# Reshaping a nanobody against a MutL dimerisation domain

The target is a MutL C-terminal dimerisation domain-containing protein from a Deltaproteobacteria bacterium. Nothing here is measured: all structures and binding effects are computational predictions.

Target: MLDWCFIDQCALHQLLLYETFIEAIQKKQVPAETFKAALLLELTPQESVMLEQHLEPISLSGFAVSPFGGNTFAVNSIPNFLIEDQVNKVISAILDRLALFRKGGHFEEIFRNIALTVAEFASIKPEQMLKIEEMECLLAQWETLGRSFILNAGYSVFS

Starting nanobody: QVQLVESGGGLVQAGGSLRLSCAASGAASGLEQMTWFRQAPGKEREFVAAVNLSDGSTTYLPSVKGRFTISRDNAKNTVYLQMSSLKPEDTAVYYCGGVMRDPSRKNRRLLYWGQGTQVTVSS

Predicted structure:
């Protein structure tokens, strides 16, 4: 059992978001926020090819993205964990991560990398320290999920 | 804010022609580009043609190049898609889209579109 004094709040929140998002993808029930007007996303030629090759798994992950012509894509919705201002950076980060797969990867590996990226963008940042009540809620949720994955790269909870 | 209304769809035999219209209203003065898309049943939405409203340049989906022509009315805020030599695979709902820059957020472009008009090409 990990010592509670060493639990990184940011890593715990990322893990919780990751597991929640993976479960939503598996159930095909990703909550998504639909925009009133689509956001136009300008990509590099390399990013455009990568996005077109992965449109289906990206769509199943709650991003409604469609070709708009050239290297431009229209984004109609995103997972509700994210905010509108993050769309360009999140999609670019997803594509960068997927580009590391030389053989296209397993279907589940693609979803894991999408979910990791989304969790990184949606999670609390170091400057947003949780209150004690919020931390206790996260720890209870983590115990309920079990310990399927730990991201332990950031802060010590010594303070 | 921007309202786009398509018209001119219908049923036509293969080899025939149709002219689609798209009227833009509301806050349409900021439009930079007008675009036609189509979506056939069970397929993803597909870009068809675009016209840049500042310089008049046009872009086409390769499979419709030479058969379709996008144009604008100099009376303004209306864009047409002249479709000729129609094929059964051109059957789809055709949507007009309008692109404008978000006035409240820099470097962000928004796409508005209408409710679409059905084009059916019988063989």
């Amino acid at each position: 059992m990990l010592d509670w004094c060493f639990i990184d709040q940011c890593a715990l929140h990322q893990l919780l978001l990751y597991e929640t998002f993976i479960e939503a993808i598996q159930k095909k029930q990703v909550p998504a926020e639909t925009f009133k007007a689509a956001l136009l996303l300008e990509l590099t030629p390399q990013e455009s090819v990568m996005l077109e090759q992965h449109l289906e798994p990206i769509s199943l992950s709650g991003f409604a993205v469609s070709p708009f012509g050239g290297n431009t894509f229209a984004v109609n919705s995103i997972p509700n964990f994210l905010i509108e201002d993050q769309v360009n950076k999140v999609i670019s980060a997803i594509l960068d991560r997927l580009a590391l797969f030389r053989k296209g990867g397993h279907f589940e590996e693609i979803f894991r990398n999408i979910a990791l990226t989304v969790a990184e963008f949606a999670s609390i940042k170091p400057e947003q320290m949780l209150k004690i009540e919020e931390m206790e809620c996260l720890l209870a949720q983590w115990e309920t999920l079990g310990r399927s994955f730990i991201l332990n790269a950031g802060y010590s909870v010594f303070s | 804010q921007v309202q786009l209304v398509e018209s001119g769809g219908g049923l036509v035999q293969a080899g025939g022609s149709l002219r689609l219209s798209c009227a833009a209203s509301g806050a349409a003065s900021g439009l930079e580009q007008m675009t036609w898309f189509r979506q056939a049943p069970g397929k993803e939405r597909e870009f068809v043609a675009a016209v840049n409203l500042s310089d008049g340049s046009t872009t086409y989906l390769p499979s419709v190049k030479g058969r379709f022509t996008i144009s604008r009315d100099n009376a303004k805020n209306t864009v047409y898609l002249q479709m000729s030599s129609l094929k059964p695979e051109d059957t789809a709902v055709y949507y007009c889209g309008g692109v404008m820059r978000d006035p409240s957020r820099k470097n962000r472009r928004l796409l508005y579109w209408g409710q679409g008009t059905q084009v059916t090409v019988s063989s």

Numbering runs sequentially along each chain, not by an antibody scheme. The nanobody's CDR3 loop lies along target residues A37 to L40, pairing backbone to backbone. Its V99 and L111 cover the target's L40 and F68, while three arginines reach the target's E42, E84 and D85. Each design modifies the best one so far, called the reference.

## 1. V99→L/R105→P/L111→P/Y112→H

Besides the hydrophobic contacts of V99 and L111, the binder's R105 pairs with target D85, and Y112 rests on target A37. Is there any binding benefit from these swaps?

None: they are a predicted liability, with no reliable pose. Proline lacks a backbone NH and may disrupt the pairing at 111, though no swap is isolated.

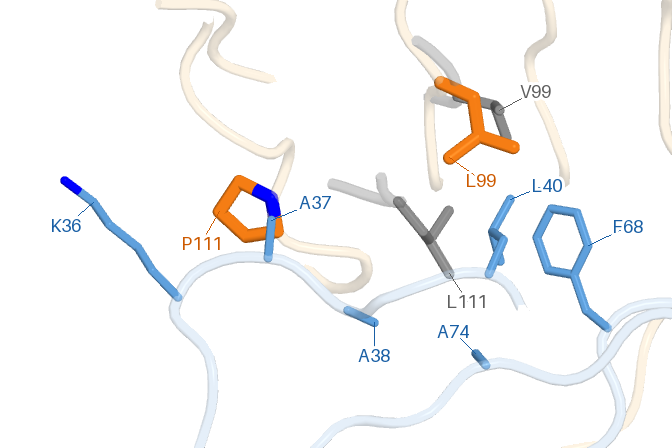
L111→P/V99→L overlaid near target A38, L40 and F68, with old side chains gray, new ones orange and target residues blue. Throughout, dashed lines are the polar contacts of just the one model drawn; the discussion ignores those that don't recur across predictions.

## 2. R105→T/R109→I/L110→N/L111→T

The two arginines form salt bridges with target D85 and E42, and the leucines touch target L39, L40 and F68. How does this variant bind compared with the reference?

More weakly, by prediction, and its placement is uncertain. Losing charge pairs and hydrophobic cover together probably costs too much.

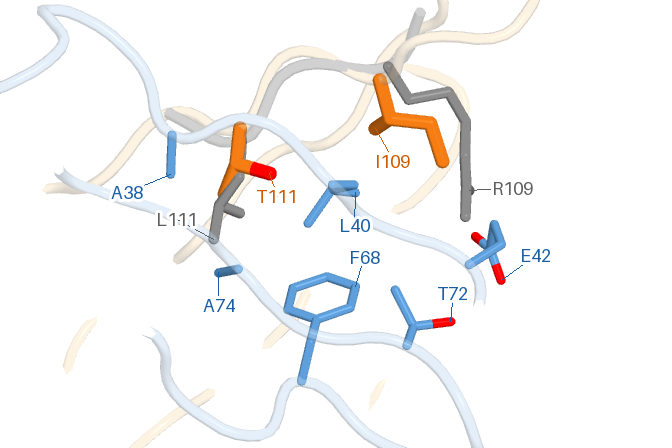
R109→I/L111→T overlaid near target L40, E42 and F68.

## 3. K106→G

The binder's K106, in CDR3, has no lasting target contact. Does glycine make this a better binder?

No, a worse one in the model, with no dependable pose. The contacts don't explain why.

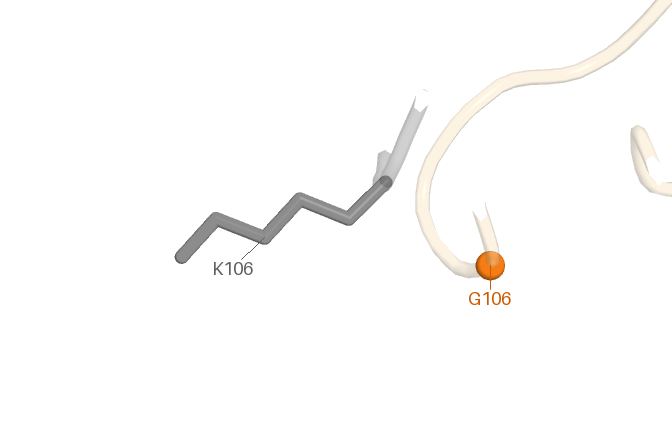
K106→G overlaid on the reference pose, with no target residue close enough to draw.

## 4. L111→Y

L111 hydrogen-bonds to the backbone of target A38 and lies against L40 and F68. Does tyrosine bring any benefit?

No, it is a predicted liability, and the pose is unresolved. A large ring may not fit where leucine does.

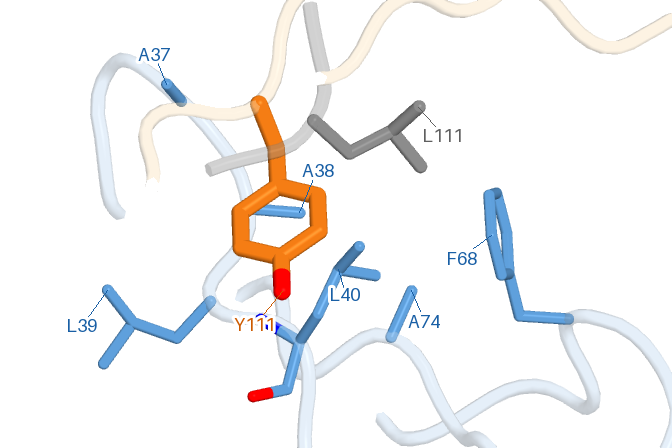
L111→Y overlaid near target A38, L40 and F68.

## 5. Y112→M

Y112 rests on target A37. How does a methionine variant compare?

It is expected to bind more weakly and has no clear placement. A flexible chain may cover the alanine less well than a flat ring.

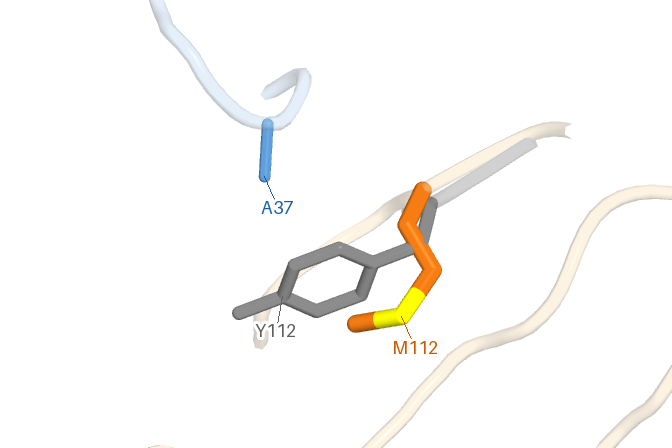
Y112→M overlaid beside target A37.

## 6. Q33→M

Q33, in CDR1, only grazes target F68. Does methionine improve the binder?

Yes, by a large predicted margin. M33 settles against F68, and the framework's W113 gains a hydrogen bond to target N76. A nonpolar side chain probably suits the aromatic ring better than an amide does. This design becomes the reference.

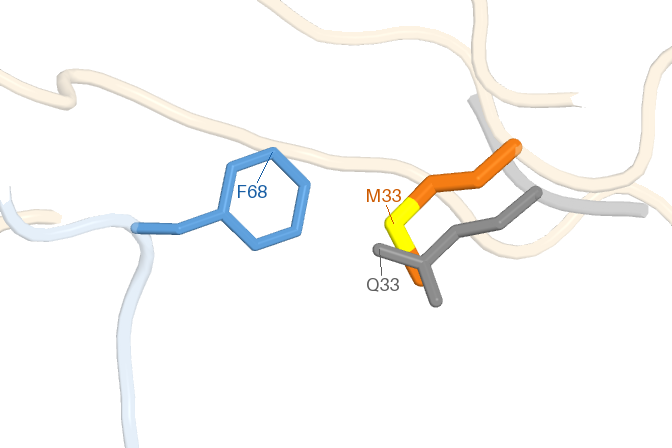
Q33→M beside target F68.

## 7. R108→Y/R109→I/L111→F/Y112→H

R108 and R109 pair with target E84 and E42, L111 covers target L40 and F68, and Y112 meets target A37. Is there any benefit here?

None: the predicted loss is large, and no convincing pose emerges. Removing two salt bridges while enlarging residue 111 could account for it.

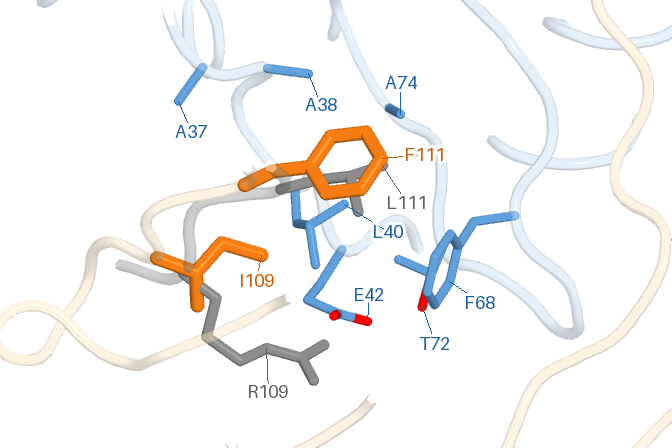
L111→F/R109→I overlaid near target L40, E42 and F68.

## 8. N52→S/K106→G/N107→D/L110→I

N52 in CDR2, K106 and N107 make no persistent contacts, while L110 touches target A37 and L39. How does this variant compare with the reference?

It is predicted to bind more tightly and becomes the new reference. The pose shifts, with CDR3 slipping by one residue. I110 takes over L111's backbone bond to target A38 and its contacts with L40 and F68. D107 meets target L39, while S52 and G106 stay uninvolved.

The binder's A50 now reaches target F68, and F47 and T59 reach G69. In exchange, V99 leaves F68, R108 releases E84, and R109 loses its backbone bond to L40. The broader footprint may explain the gain, but no single swap can claim it, and K106→G alone was unfavorable.

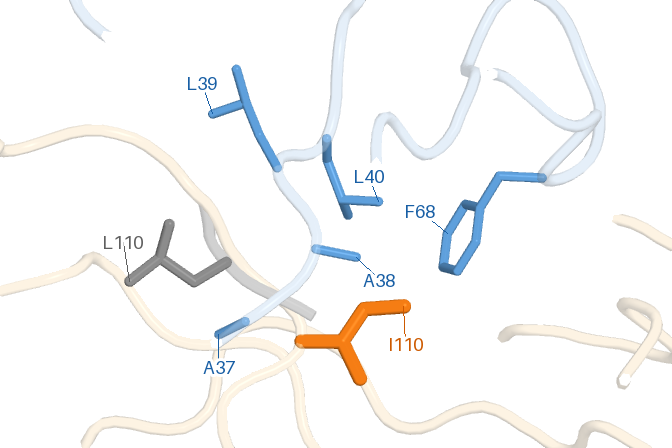
L110→I among target A38, L39, L40 and F68.

## 9. M100→R

M100, in CDR3, makes no regular contact with the target. Does arginine make a better binder?

No, a far worse one by prediction, without a trustworthy pose. Contacts offer no explanation, though methionine might support the loop's shape.

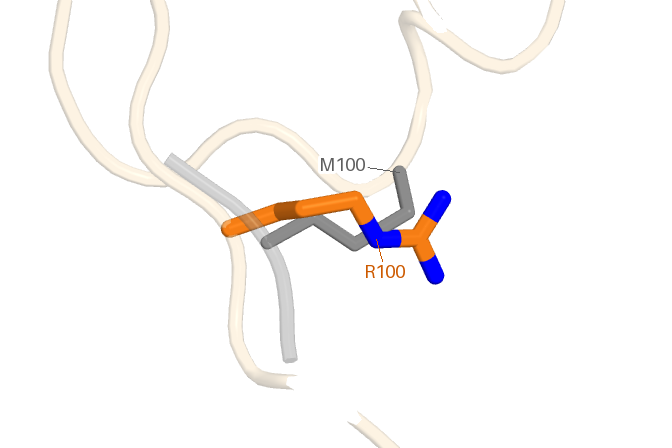
M100→R, with no target residue near enough to show.

## 10. R109→Q

In the shifted pose, R109 hydrogen-bonds to the backbone of target A37, touches A37 through L39, and pairs with E84. Does glutamine offer any benefit?

None: it is a large predicted liability, with uncertain placement. Shorter and neutral, glutamine cannot form the salt bridge, which is the likely cost.

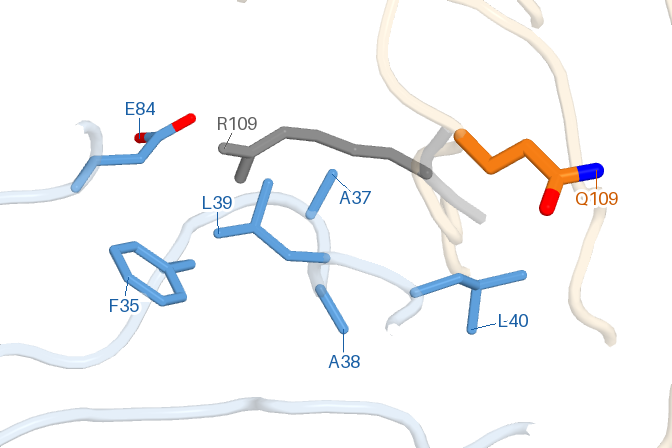
R109→Q near target A37, L39 and E84.

## 11. R109→W

The same arginine, spanning target A37 and E84, now becomes tryptophan. How does this variant bind?

Far more weakly in the model, and no pose is well supported. Bulk apparently cannot replace arginine's charge and reach.

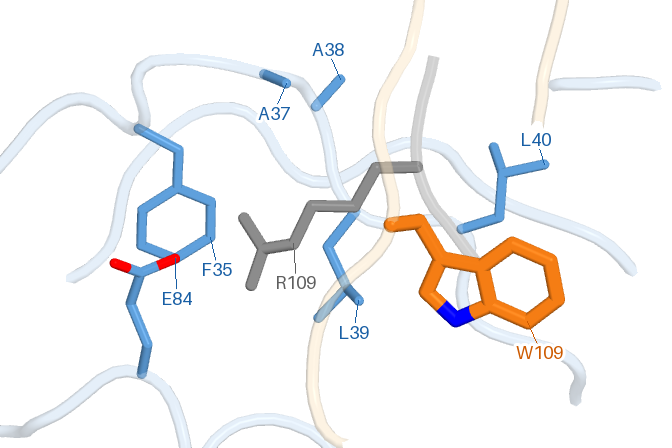
R109→W overlaid near target A37, L39 and E84.

## 12. L111→F

Since the shift, L111 only brushes target A37. Does phenylalanine make a better binder?

No, the prediction is much worse, with no settled pose. The ring may crowd the edge of the interface.

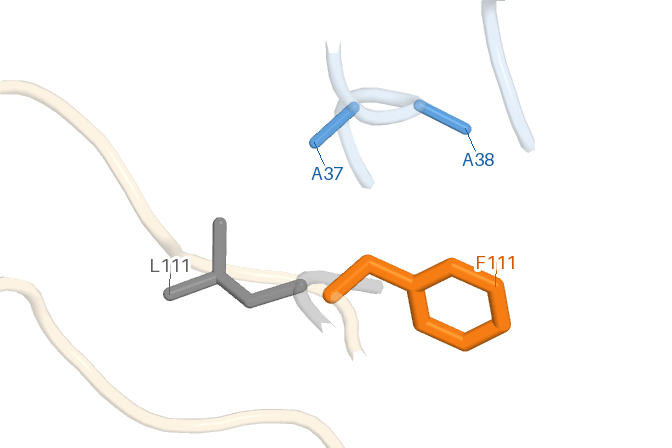
L111→F overlaid near target A37 and A38.

## 13. T35→F/T59→V/D107→N/I110→E

T35 in CDR1 touches target F68, T59 in CDR2 touches G69, and D107 touches L39. I110 bonds to target A38 and covers L40 and F68. Is any benefit expected?

None: predicted binding falls sharply and the pose is undefined. Placing glutamate on a hydrophobic patch is a plausible cause, but the other swaps may contribute.

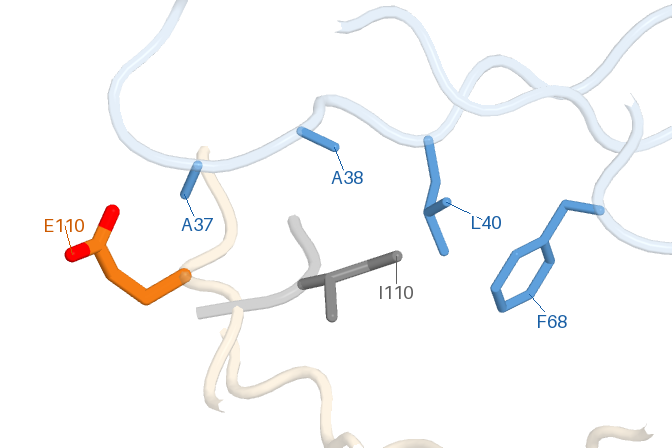
I110→E overlaid near target A38, L40 and F68.

## 14. L111→A

L111 still makes only glancing contact with target A37. How does an alanine variant compare?

It is predicted to bind more tightly and is carried forward as the reference. A111 also just skims A37, while R108 gains contact with target L40 and R109 loses contact with A38. A small side chain may let the loop settle, consistent with phenylalanine's poor showing.

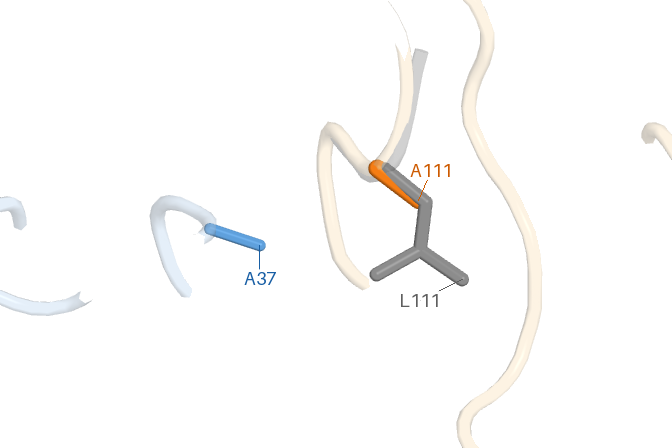
L111→A beside target A37.

## 15. R109→W

With A111 in place, R109 still bonds to target A37, touches L39 and pairs with E84. Does tryptophan improve this binder?

No, it is predicted to be far worse. The nanobody adopts a different pose, where W109 hydrogen-bonds to target Q9 and the I7 backbone and rests on I132 and M135. The move suggests that arginine helps hold the nanobody at its usual site.

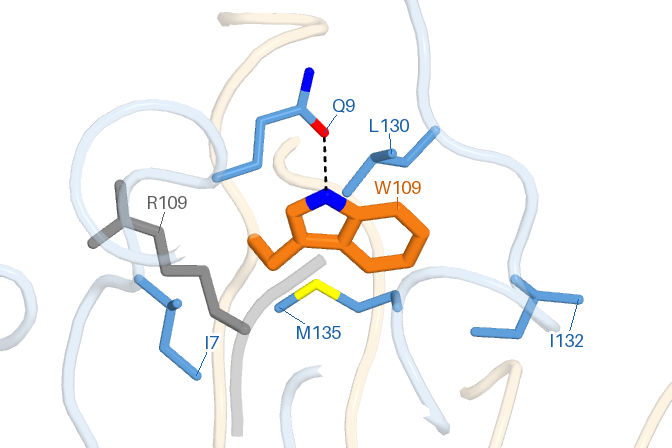
R109→W near target I7, Q9, I132 and M135, with the old binder laid onto the new pose.

## 16. R109→N

R109 again starts out linking target A37, L39 and E84. Is there any benefit from asparagine?

None: the computed penalty is large, and no reliable pose appears. As with glutamine, polarity without length or charge seems insufficient.

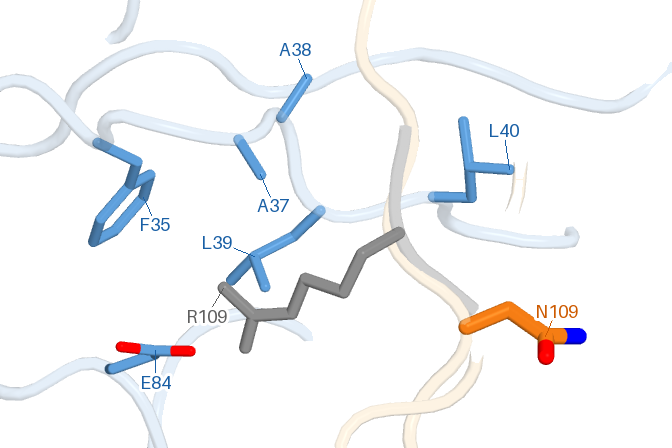
R109→N near target A37, L39 and E84.

## 17. T59→S/R108→S/I110→Y/A111→F

R108 now bonds to the backbone of target L40 and pairs with E42. T59 touches target G69, I110 covers A38, L40 and F68, and A111 skims A37. How does this variant compare?

It is expected to bind far more weakly, and its placement is unclear. A lost salt bridge and two bulky rings could all contribute.

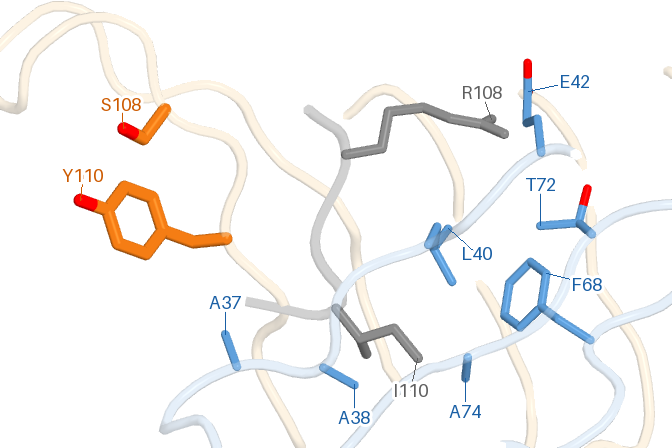
I110→Y/R108→S overlaid near target L40, E42 and F68.

## 18. I110→V

I110 pairs with the backbone of target A38 and nestles against A38, L40 and F68. Does valine make a better binder?

No, a worse one by prediction. V110 keeps those contacts, but the binder's A50 loses touch with F68. With one carbon fewer, valine probably fills the space less completely.

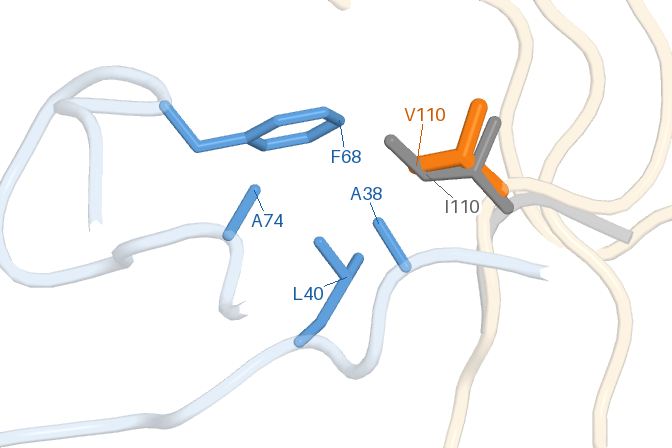
I110→V among target A38, L40, F68 and A74.

## What does this target want from a binder?

Design 14 is the best overall, with a confidently modelled interface and far better predicted binding than the start. It carries Q33→M/N52→S/K106→G/N107→D/L110→I/L111→A.

Its sequence: QVQLVESGGGLVQAGGSLRLSCAASGAASGLEMMTWFRQAPGKEREFVAAVSLSDGSTTYLPSVKGRFTISRDNAKNTVYLQMSSLKPEDTAVYYCGGVMRDPSRGDRRIAYWGQGTQVTVSS

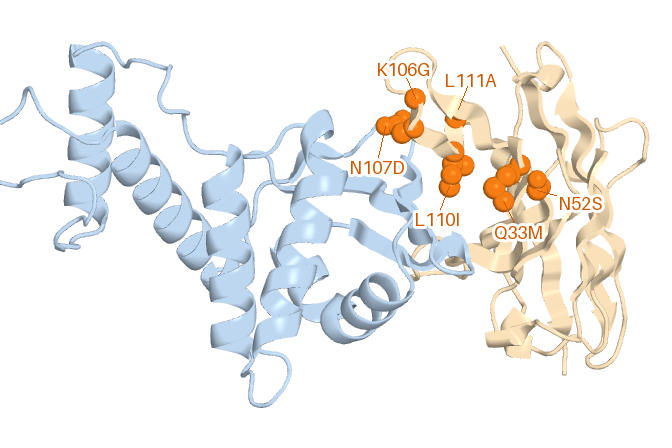
The final complex, with the target pale blue, the binder pale orange and changed side chains as orange spheres.

The predictions favor close, largely nonpolar cover of target L40 and F68. The binder's M33, T35, F37, F47 and A50 gather around F68, V99 meets L40, and I110 spans both. Methionine is preferred to glutamine at 33, and isoleucine to valine at 110.

They also favor a CDR3 that pairs with the target's backbone, through R108 to L40 and I110 to A38, and offers long, positive side chains to the surrounding acids. R105 meets target D85, R108 meets E42, and R109 meets E84. The evidence is strongest at 109, where every single replacement is heavily penalized.

In this pose, the models prefer a small residue at 111. They argue against aromatic rings there, neutral residues at 109 and arginine at 100, even though M100 has no steady contact with the target.